# Nanobody substitutions at a strand and helix of SUMO2

An exposed β-strand next to a charged helix poses a mixed chemical problem. A binder has to deal with backbone groups that need hydrogen-bond partners, nonpolar side chains between the strand and helix, and flexible charged groups that are already well solvated by water. The target here, small ubiquitin-related modifier 2 (SUMO2) from Sesamum, presented such a site to a series of nanobody variants. All structures and effects on binding described here were computed, and none was measured.

Target sequence: MEKRSSSPNSKVDQSSSTGTHINLRIQNGQDNRVLSYRIKQDIPLDRIMLDFCRRLGLQYDSIRFVYDGRRLKDFTTPLDLNMDDGAVIDAWTEQSGGGAALFR

Starting nanobody sequence: EVQLVESGGGLVQPGGSLTLSCAASGFPFSENIMAWYRQAPGKKRELVAGILQEDLTVYMDSVKGRFTISRDNAKNSVYLQMNSLRAEDTAVYYCATDLIIGGVYQEVWGQGTLVTVSS

A model of the two together, with the target as the first chain:
Amino acid sequence: MEKRSSSPNSKVDQSSSTGTHINLRIQNGQDNRVLSYRIKQDIPLDRIMLDFCRRLGLQYDSIRFVYDGRRLKDFTTPLDLNMDDGAVIDAWTEQSGGGAALFR
Amino acid sequence: EVQLVESGGGLVQPGGSLTLSCAASGFPFSENIMAWYRQAPGKKRELVAGILQEDLTVYMDSVKGRFTISRDNAKNSVYLQMNSLRAEDTAVYYCATDLIIGGVYQEVWGQGTLVTVSS
Repeated sequence: MEKRSSSPNSKVDQSSSTGTHINLRIQNGQDNRVLSYRIKQDIPLDRIMLDFCRRLGLQYDSIRFVYDGRRLKDFTTPLDLNMDDGAVIDAWTEQSGGGAALFR
Repeated sequence: EVQLVESGGGLVQPGGSLTLSCAASGFPFSENIMAWYRQAPGKKRELVAGILQEDLTVYMDSVKGRFTISRDNAKNSVYLQMNSLRAEDTAVYYCATDLIIGGVYQEVWGQGTLVTVSS
């Protein structure tokens, strides 16, 4: 069960859509819970970010999702970010005190 | 009228397999996320697997590679194939979905089906 690392699918104009799914993980920095998702590269990550919050009982508006140093925005797809299979998204509770914060 | 009916639970030896089924009715099945949760005695309910659409699935880490969720929209059914069962998989398994009813998300659960893994 060994995979070749030099597949023709690594970067081509229009690879097969059956080869366009990726496996990725979202991890919660507060309690180390991790969910593993399989998603098409052209589907907005919003679906799994919302699902992650729902399953873990988190409020979506209070969570910052980060990939490769970028805070993920609405309607961003794995393809937009050139995510590779096995990518990890970090979910962090918004902190008061300077950065991105909820205010009252 | 919203109903989720689980079946397929039972007693199985470690290393064995079971397939759970959930028949759904009373809502637009193909438009909704379907999930399996489990609750072992004295433990909190935890997500096992979910299928948001045919090609979008989620698993807890401890079952990934052993369990497979699938759905059949023509039969309004969701399935959980459980392989390589371990004693720690013993739990009541629930089929669940989230619906918007009156503008509010509401969790809908089935009655549950017991899976016992025992040597």

Residues are numbered sequentially along each chain, without an antibody numbering scheme.

In the starting model, the binder's CDR2 loop lay along the target strand. Binder Thr57 and Tyr59 made backbone hydrogen bonds with target Arg38 and Ser36, respectively, while binder Leu56 and Val58 met nonpolar side chains. Asp98 in CDR3 and Tyr37 in the framework reached the target helix at Arg54 and Arg55, respectively.

Each round was built on and compared with the parent sequence, meaning the highest-ranked design up to that point.

## Round 1: L56Q

L56Q was computed to be unfavorable. In the parent sequence, Leu56 of CDR2 rested against target Ile39, Arg47 and Ile48, spanning the strand and helix. The variant could not be placed reliably on the target. A likely reason is that a polar amide gives up hydrogen bonds to water when buried, and two isoleucine side chains offer none in return.

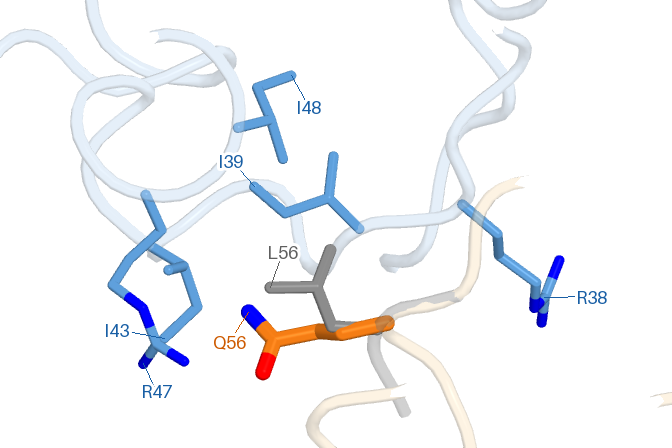
L56Q is laid onto the parent pose, with the old side chain in gray, the new one in orange, and target residues including Ile39, Arg47 and Ile48 in blue. Throughout, dashed lines are the polar contacts of just the one model drawn; the discussion ignores those that don't recur across predictions.

## Round 2: D98L

Computed binding went down with D98L. Binder Asp98 had lain against target Arg54 and formed a salt bridge with it, whereas the leucine variant gave no dependable model of the complex. Leucine branches much as aspartate does but carries no charge, which suggests that the ion pair mattered.

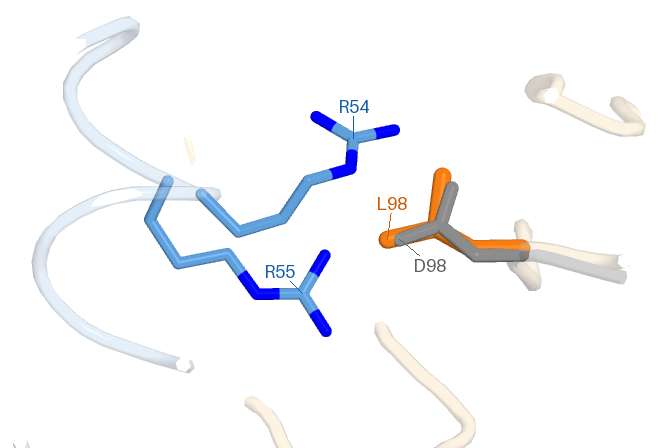
D98L is overlaid on the parent pose beside target Arg54 and Arg55.

## Round 3: V58N

The calculation disfavored V58N. Val58 in CDR2 had contacted Leu35 and Tyr37, which project from the same face of the target strand. With asparagine, the binding mode became uncertain, plausibly because an amide is a poor cover for this hydrophobic patch.

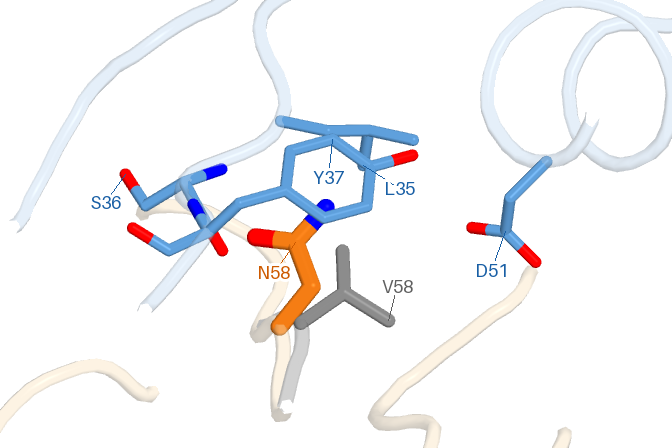
V58N is shown on the parent pose near target Leu35, Ser36, Tyr37 and Asp51.

## Round 4: V58I/E107L

V58I/E107L ranked far lower than the parent sequence. Isoleucine added a carbon where binder Val58 had met target Leu35 and Tyr37, while Glu107 in CDR3 had no consistent target partner. The variant had no reliable placement. Crowding at position 58 was one possibility, but this round could not separate the two substitutions.

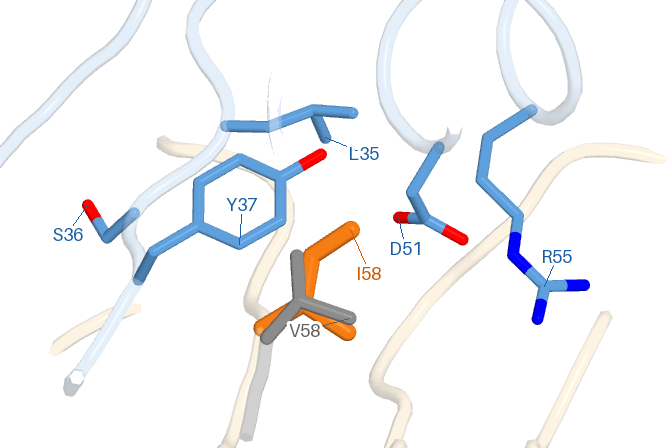
V58I appears with target Leu35, Ser36, Tyr37, Asp51 and Arg55.

## Round 5: D55T/L56W

The pair D55T/L56W was computed to be unfavorable. Binder Asp55 had rested against target Lys40, and binder Leu56 against target Ile39, Arg47 and Ile48. No trustworthy complex emerged for the variant. Either losing an acid beside a lysine or fitting a bulky indole between strand and helix could have been costly. The starting design remained the parent sequence.

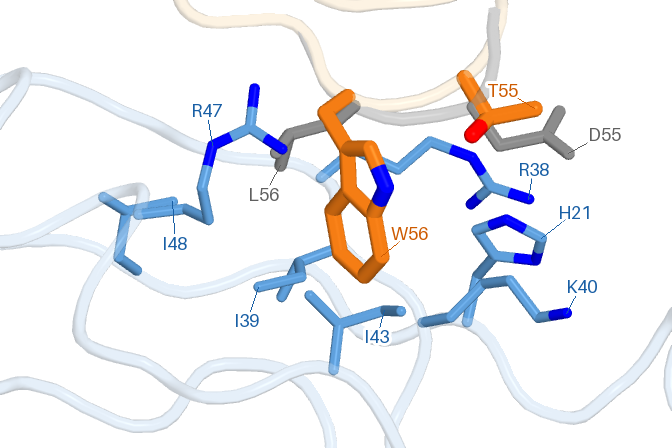
D55T/L56W is laid onto the parent pose among target residues including Ile39, Lys40, Arg47 and Ile48.

## Round 6: Y105L

Computed binding went up with Y105L. Tyr105 in CDR3 had made no persistent contact, but Leu105 settled against target Arg54. Binder Asp98 meanwhile lost its close packing on that arginine, though it kept the salt bridge.

An arginine has a stretch of methylene groups beneath its charged tip, so it can accept a nonpolar neighbor as well as an acidic one. Leucine may have reached that surface more easily than the rigid tyrosine ring. Y105L was carried forward.

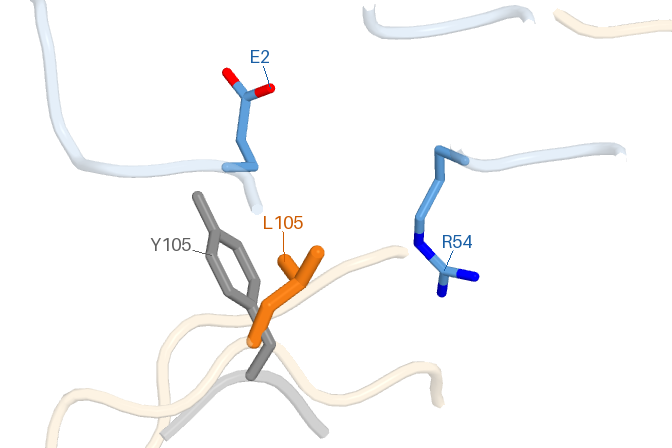
Y105L is shown near target Glu2 and Arg54, with the old binder laid onto the new pose.

## Round 7: E107L

E107L was strongly favored by the calculation and joined the parent sequence. In the design carrying Leu105, binder Glu107 had formed a salt bridge with target Arg54. Leu107 only grazed target Arg54 and Arg55, but binder Asp98 regained its packing against Arg54.

Such light contact by leucine does not explain so large a gain. Perhaps the two acids had competed for one arginine, and removing one let the other engage it more fully. The result also cast suspicion on V58I in round 4, although that variant still had Tyr105.

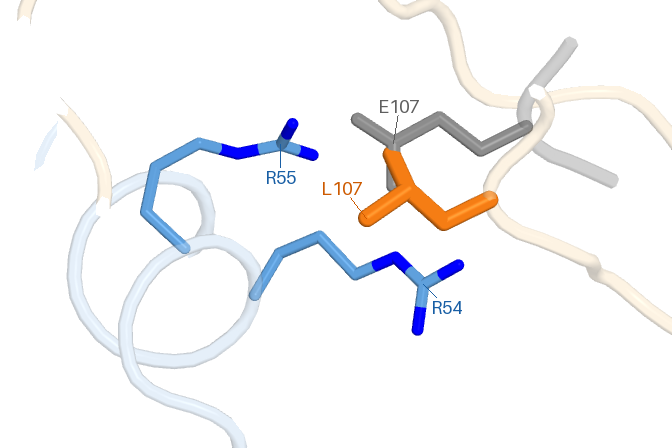
E107L is drawn beside target Arg54 and Arg55.

## Round 8: D98W/L107D

D98W/L107D ranked lower. In the parent sequence, Asp98 now formed salt bridges with both Arg54 and Arg55 of the target, and Leu107 lightly brushed the same pair. The variant adopted a different pose. Its Trp98 contacted target Ile43, Pro44, Arg47 and Phe75, with a backbone hydrogen bond to Arg47, while its Asp107 paired with target Lys40 and touched Ile43. These new contacts apparently did not make up for the arrangement they replaced.

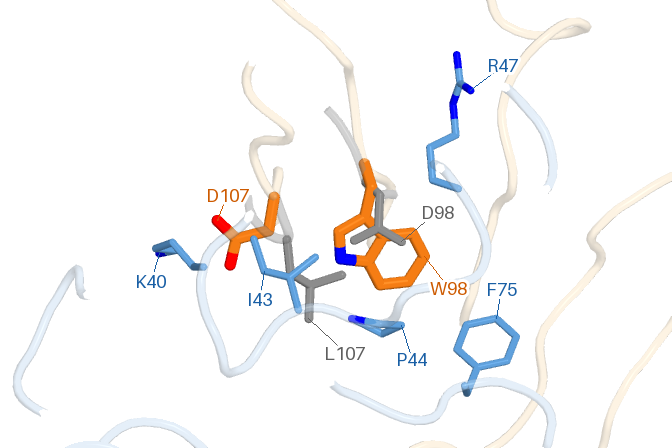
D98W/L107D is shown with target Lys40, Ile43, Pro44, Arg47 and Phe75, with the old binder laid onto the new pose.

## Round 9: D98L

D98L, now made alongside Leu105 and Leu107, was again disfavored. The salt bridges from position 98 to target Arg54 and Arg55 disappeared, and the binder took up another orientation, with Leu98 against target Ile43 and Arg47. A loss in both backgrounds suggested that the carboxylate helped hold CDR3 at its place on the helix.

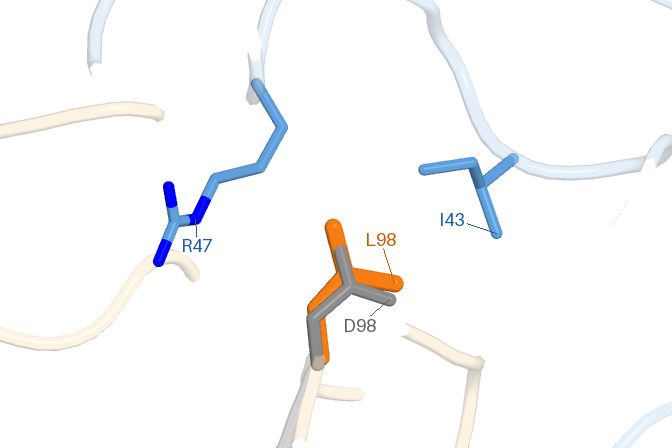
D98L appears near target Ile43 and Arg47, with the old binder superimposed on the new pose.

## Round 10: Q53S

Q53S left computed binding about the same. Gln53 in CDR2 had hydrogen-bonded to target Arg47 in the starting design, but made only marginal contact with it in the current parent sequence. Ser53 had no steady partner, while binder Asp55 gained a hydrogen bond to target His21 and a backbone hydrogen bond with target Lys40. Either the glutamine contributed little or these changes balanced out. The substitution was not kept.

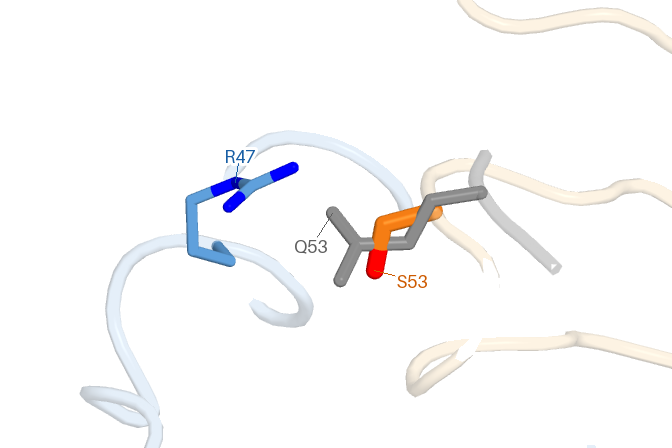
Q53S is drawn next to target Arg47.

## Round 11: L56D

Computed binding went down sharply with L56D. Binder Leu56 had been nestled against target Ile39 and Ile48, and the aspartate variant found no well-defined position. Although the site was rich in positive charge, this side chain faced a hydrophobic part of it. As with glutamine in round 1, the cost of stripping water from a polar group was the probable obstacle.

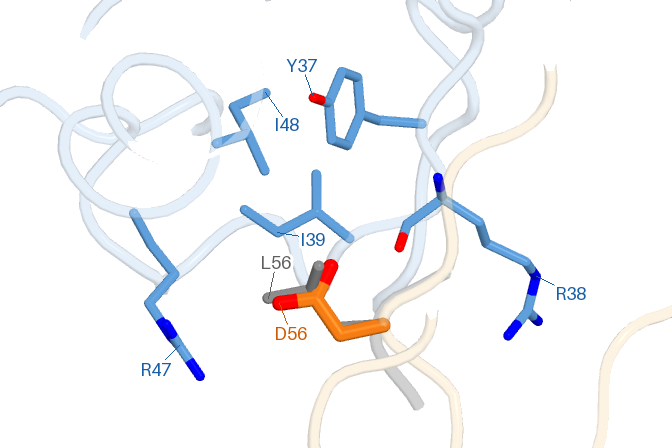
L56D is overlaid on the parent pose near target residues including Ile39, Arg47 and Ile48.

## Round 12: V58Y

V58Y was computed to be highly unfavorable. The compact binder Val58 had sat against target Leu35 and Tyr37, whereas the tyrosine variant could not be modelled there with confidence. Position 58 lay between two residues that bonded to the target backbone, so a large ring may have forced the paired strands apart.

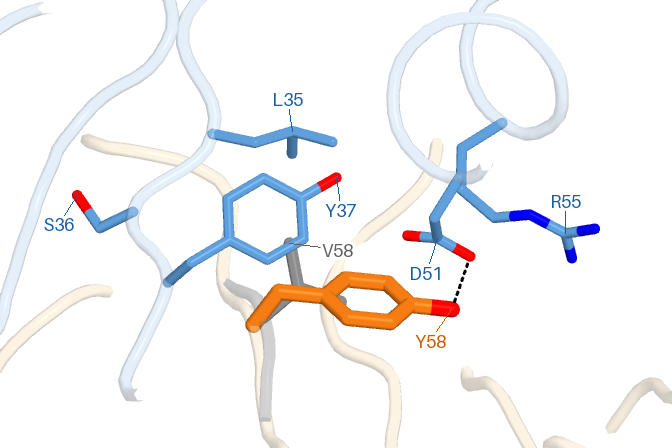
V58Y is shown among target Leu35, Ser36, Tyr37, Asp51 and Arg55.

## Round 13: L52T/Y59T

The calculation strongly disfavored L52T/Y59T. In CDR2, Leu52 had leaned on target Arg47 and Asp51, and Tyr59 had made a backbone hydrogen bond with target Ser36. The variant's placement was unresolved. Threonine might fall short of the helix from position 52. At position 59 it could in principle keep the backbone bond, but might support the local fold less well than a ring. Neither substitution was tested alone.

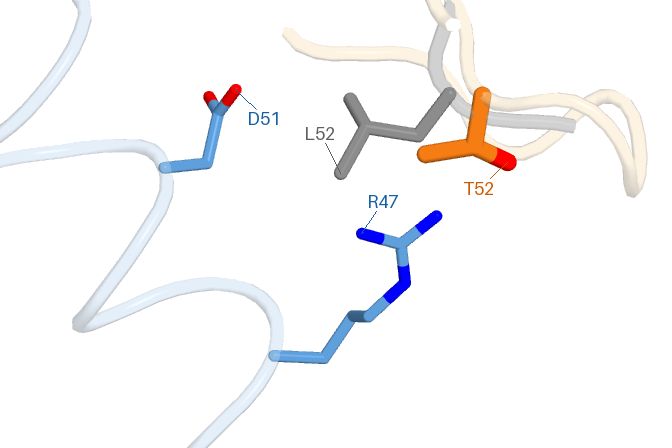
L52T is laid onto the parent pose beside target Arg47 and Asp51.

## Round 14: D98E

D98E ranked about level with the parent sequence. Like aspartate, binder Glu98 lay against target Arg54 and formed salt bridges with Arg54 and Arg55. The flexible arginines presumably accommodated the extra methylene. Taken with the leucine results, this suggested that charge mattered more than exact length. Asp98 was retained.

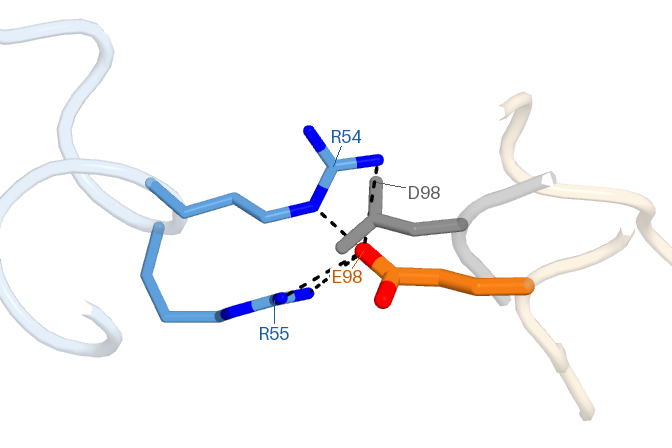
D98E appears with target Arg54 and Arg55.

## Round 15: V58Q/D98N

With V58Q/D98N, computed binding went down steeply. Glutamine put a polar group where binder Val58 had covered target Leu35 and Tyr37, and asparagine removed the charge through which binder Asp98 had paired with target Arg54 and Arg55. No convincing pose was obtained. Earlier rounds made both substitutions plausible causes, and their shares could not be assigned.

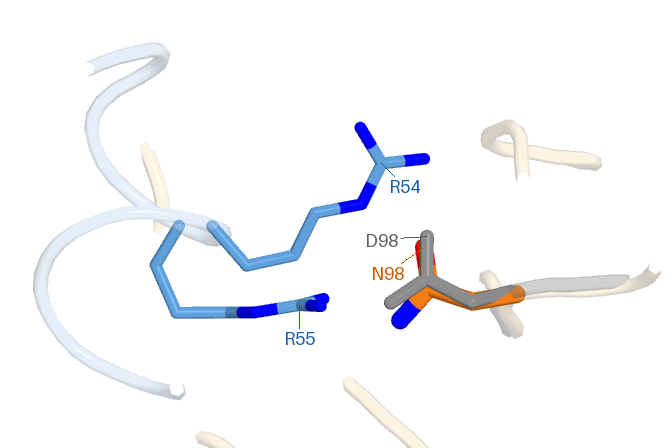
D98N is superimposed on the parent pose near target Arg54 and Arg55.

## Round 16: V58L

V58L ranked far lower. Binder Leu58 still contacted target Leu35 and Tyr37, as valine had, but the pose shifted. Hydrophobic character alone was therefore not enough in the calculation. Valine is smaller and branches at its β-carbon, which suits a strand, and it probably filled this space without displacing its neighbors.

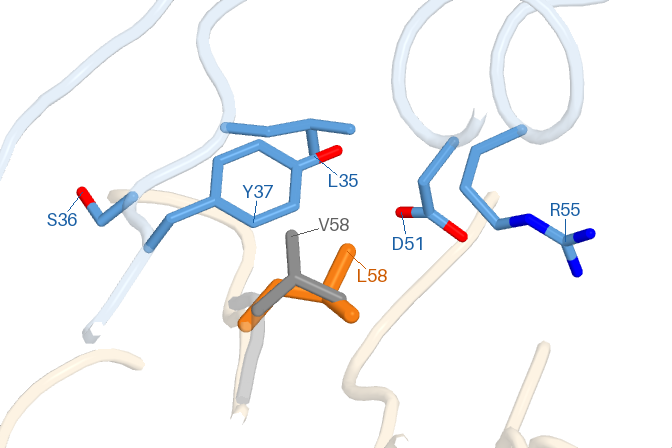
V58L is drawn with target Leu35, Ser36, Tyr37, Asp51 and Arg55.

## Round 17: L56I/Y59F

L56I/Y59F was computed to be favorable, and both substitutions were kept. Binder Leu56 had contacted target Ile39 and Ile48, whereas Ile56 contacted Ile39 and Arg47. Binder Phe59 preserved the backbone hydrogen bond that tyrosine had made with target Ser36. Nearby, binder Glu54 gained a salt bridge with target Arg47.

One substitution moved a branch point and the other removed a hydroxyl. Together they may have adjusted CDR2 enough to allow the new ion pair, but neither could be credited individually.

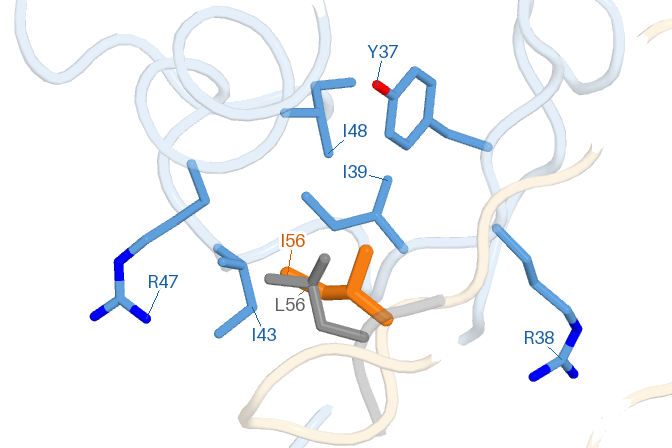
L56I is shown among target residues including Ile39, Arg47 and Ile48.

## The highest-ranked design: L56I/Y59F/Y105L/E107L

The best design of the series carried L56I/Y59F/Y105L/E107L. Its computed binding ranked far above that of the starting design, and its interface was predicted with confidence.

Final nanobody sequence: EVQLVESGGGLVQPGGSLTLSCAASGFPFSENIMAWYRQAPGKKRELVAGILQEDITVFMDSVKGRFTISRDNAKNSVYLQMNSLRAEDTAVYYCATDLIIGGVLQLVWGQGTLVTVSS

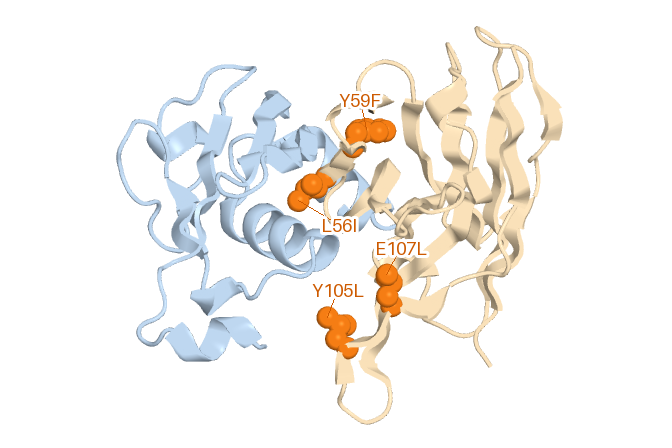
The whole final complex is shown with the target in pale blue, the binder in pale orange, and the side chains of L56I/Y59F/Y105L/E107L as orange spheres.

## What the predictions favored at this site

Along the target strand, the predictions favored backbone pairing supported by closely fitted hydrophobic side chains. Binder positions 57 and 59 bonded to the backbone of target Arg38 and Ser36. Between them, valine at 58 suited target Leu35 and Tyr37, and every variant that replaced it ranked lower. Position 56 did best with a branched aliphatic residue against target Ile39, and the top design combined isoleucine there with phenylalanine at 59.

Along the helix, the predictions favored well-placed acids with nonpolar neighbors. Aspartate or glutamate at binder position 98 engaged target Arg54 and Arg55, while leucine was preferred to tyrosine at 105 and to glutamate at 107. In the final model, binder Glu54 also paired with target Arg47, and binder Leu52 rested on target Asp51.

Framework contacts completed the interface but were never varied. Binder Tyr37 hydrogen-bonded to target Arg55, and binder Leu47 covered target Leu35 and Arg55. Binder Asp61 engaged target Arg25, Val34 and Ser36, with binder Lys64 also touching that serine.

The calculations argued against polar side chains at 56, polar or larger ones at 58, and loss of the negative charge at 98. They also cautioned against matching every nearby arginine with another acid, since the largest single gain in computed binding came from replacing a salt-bridging glutamate with leucine.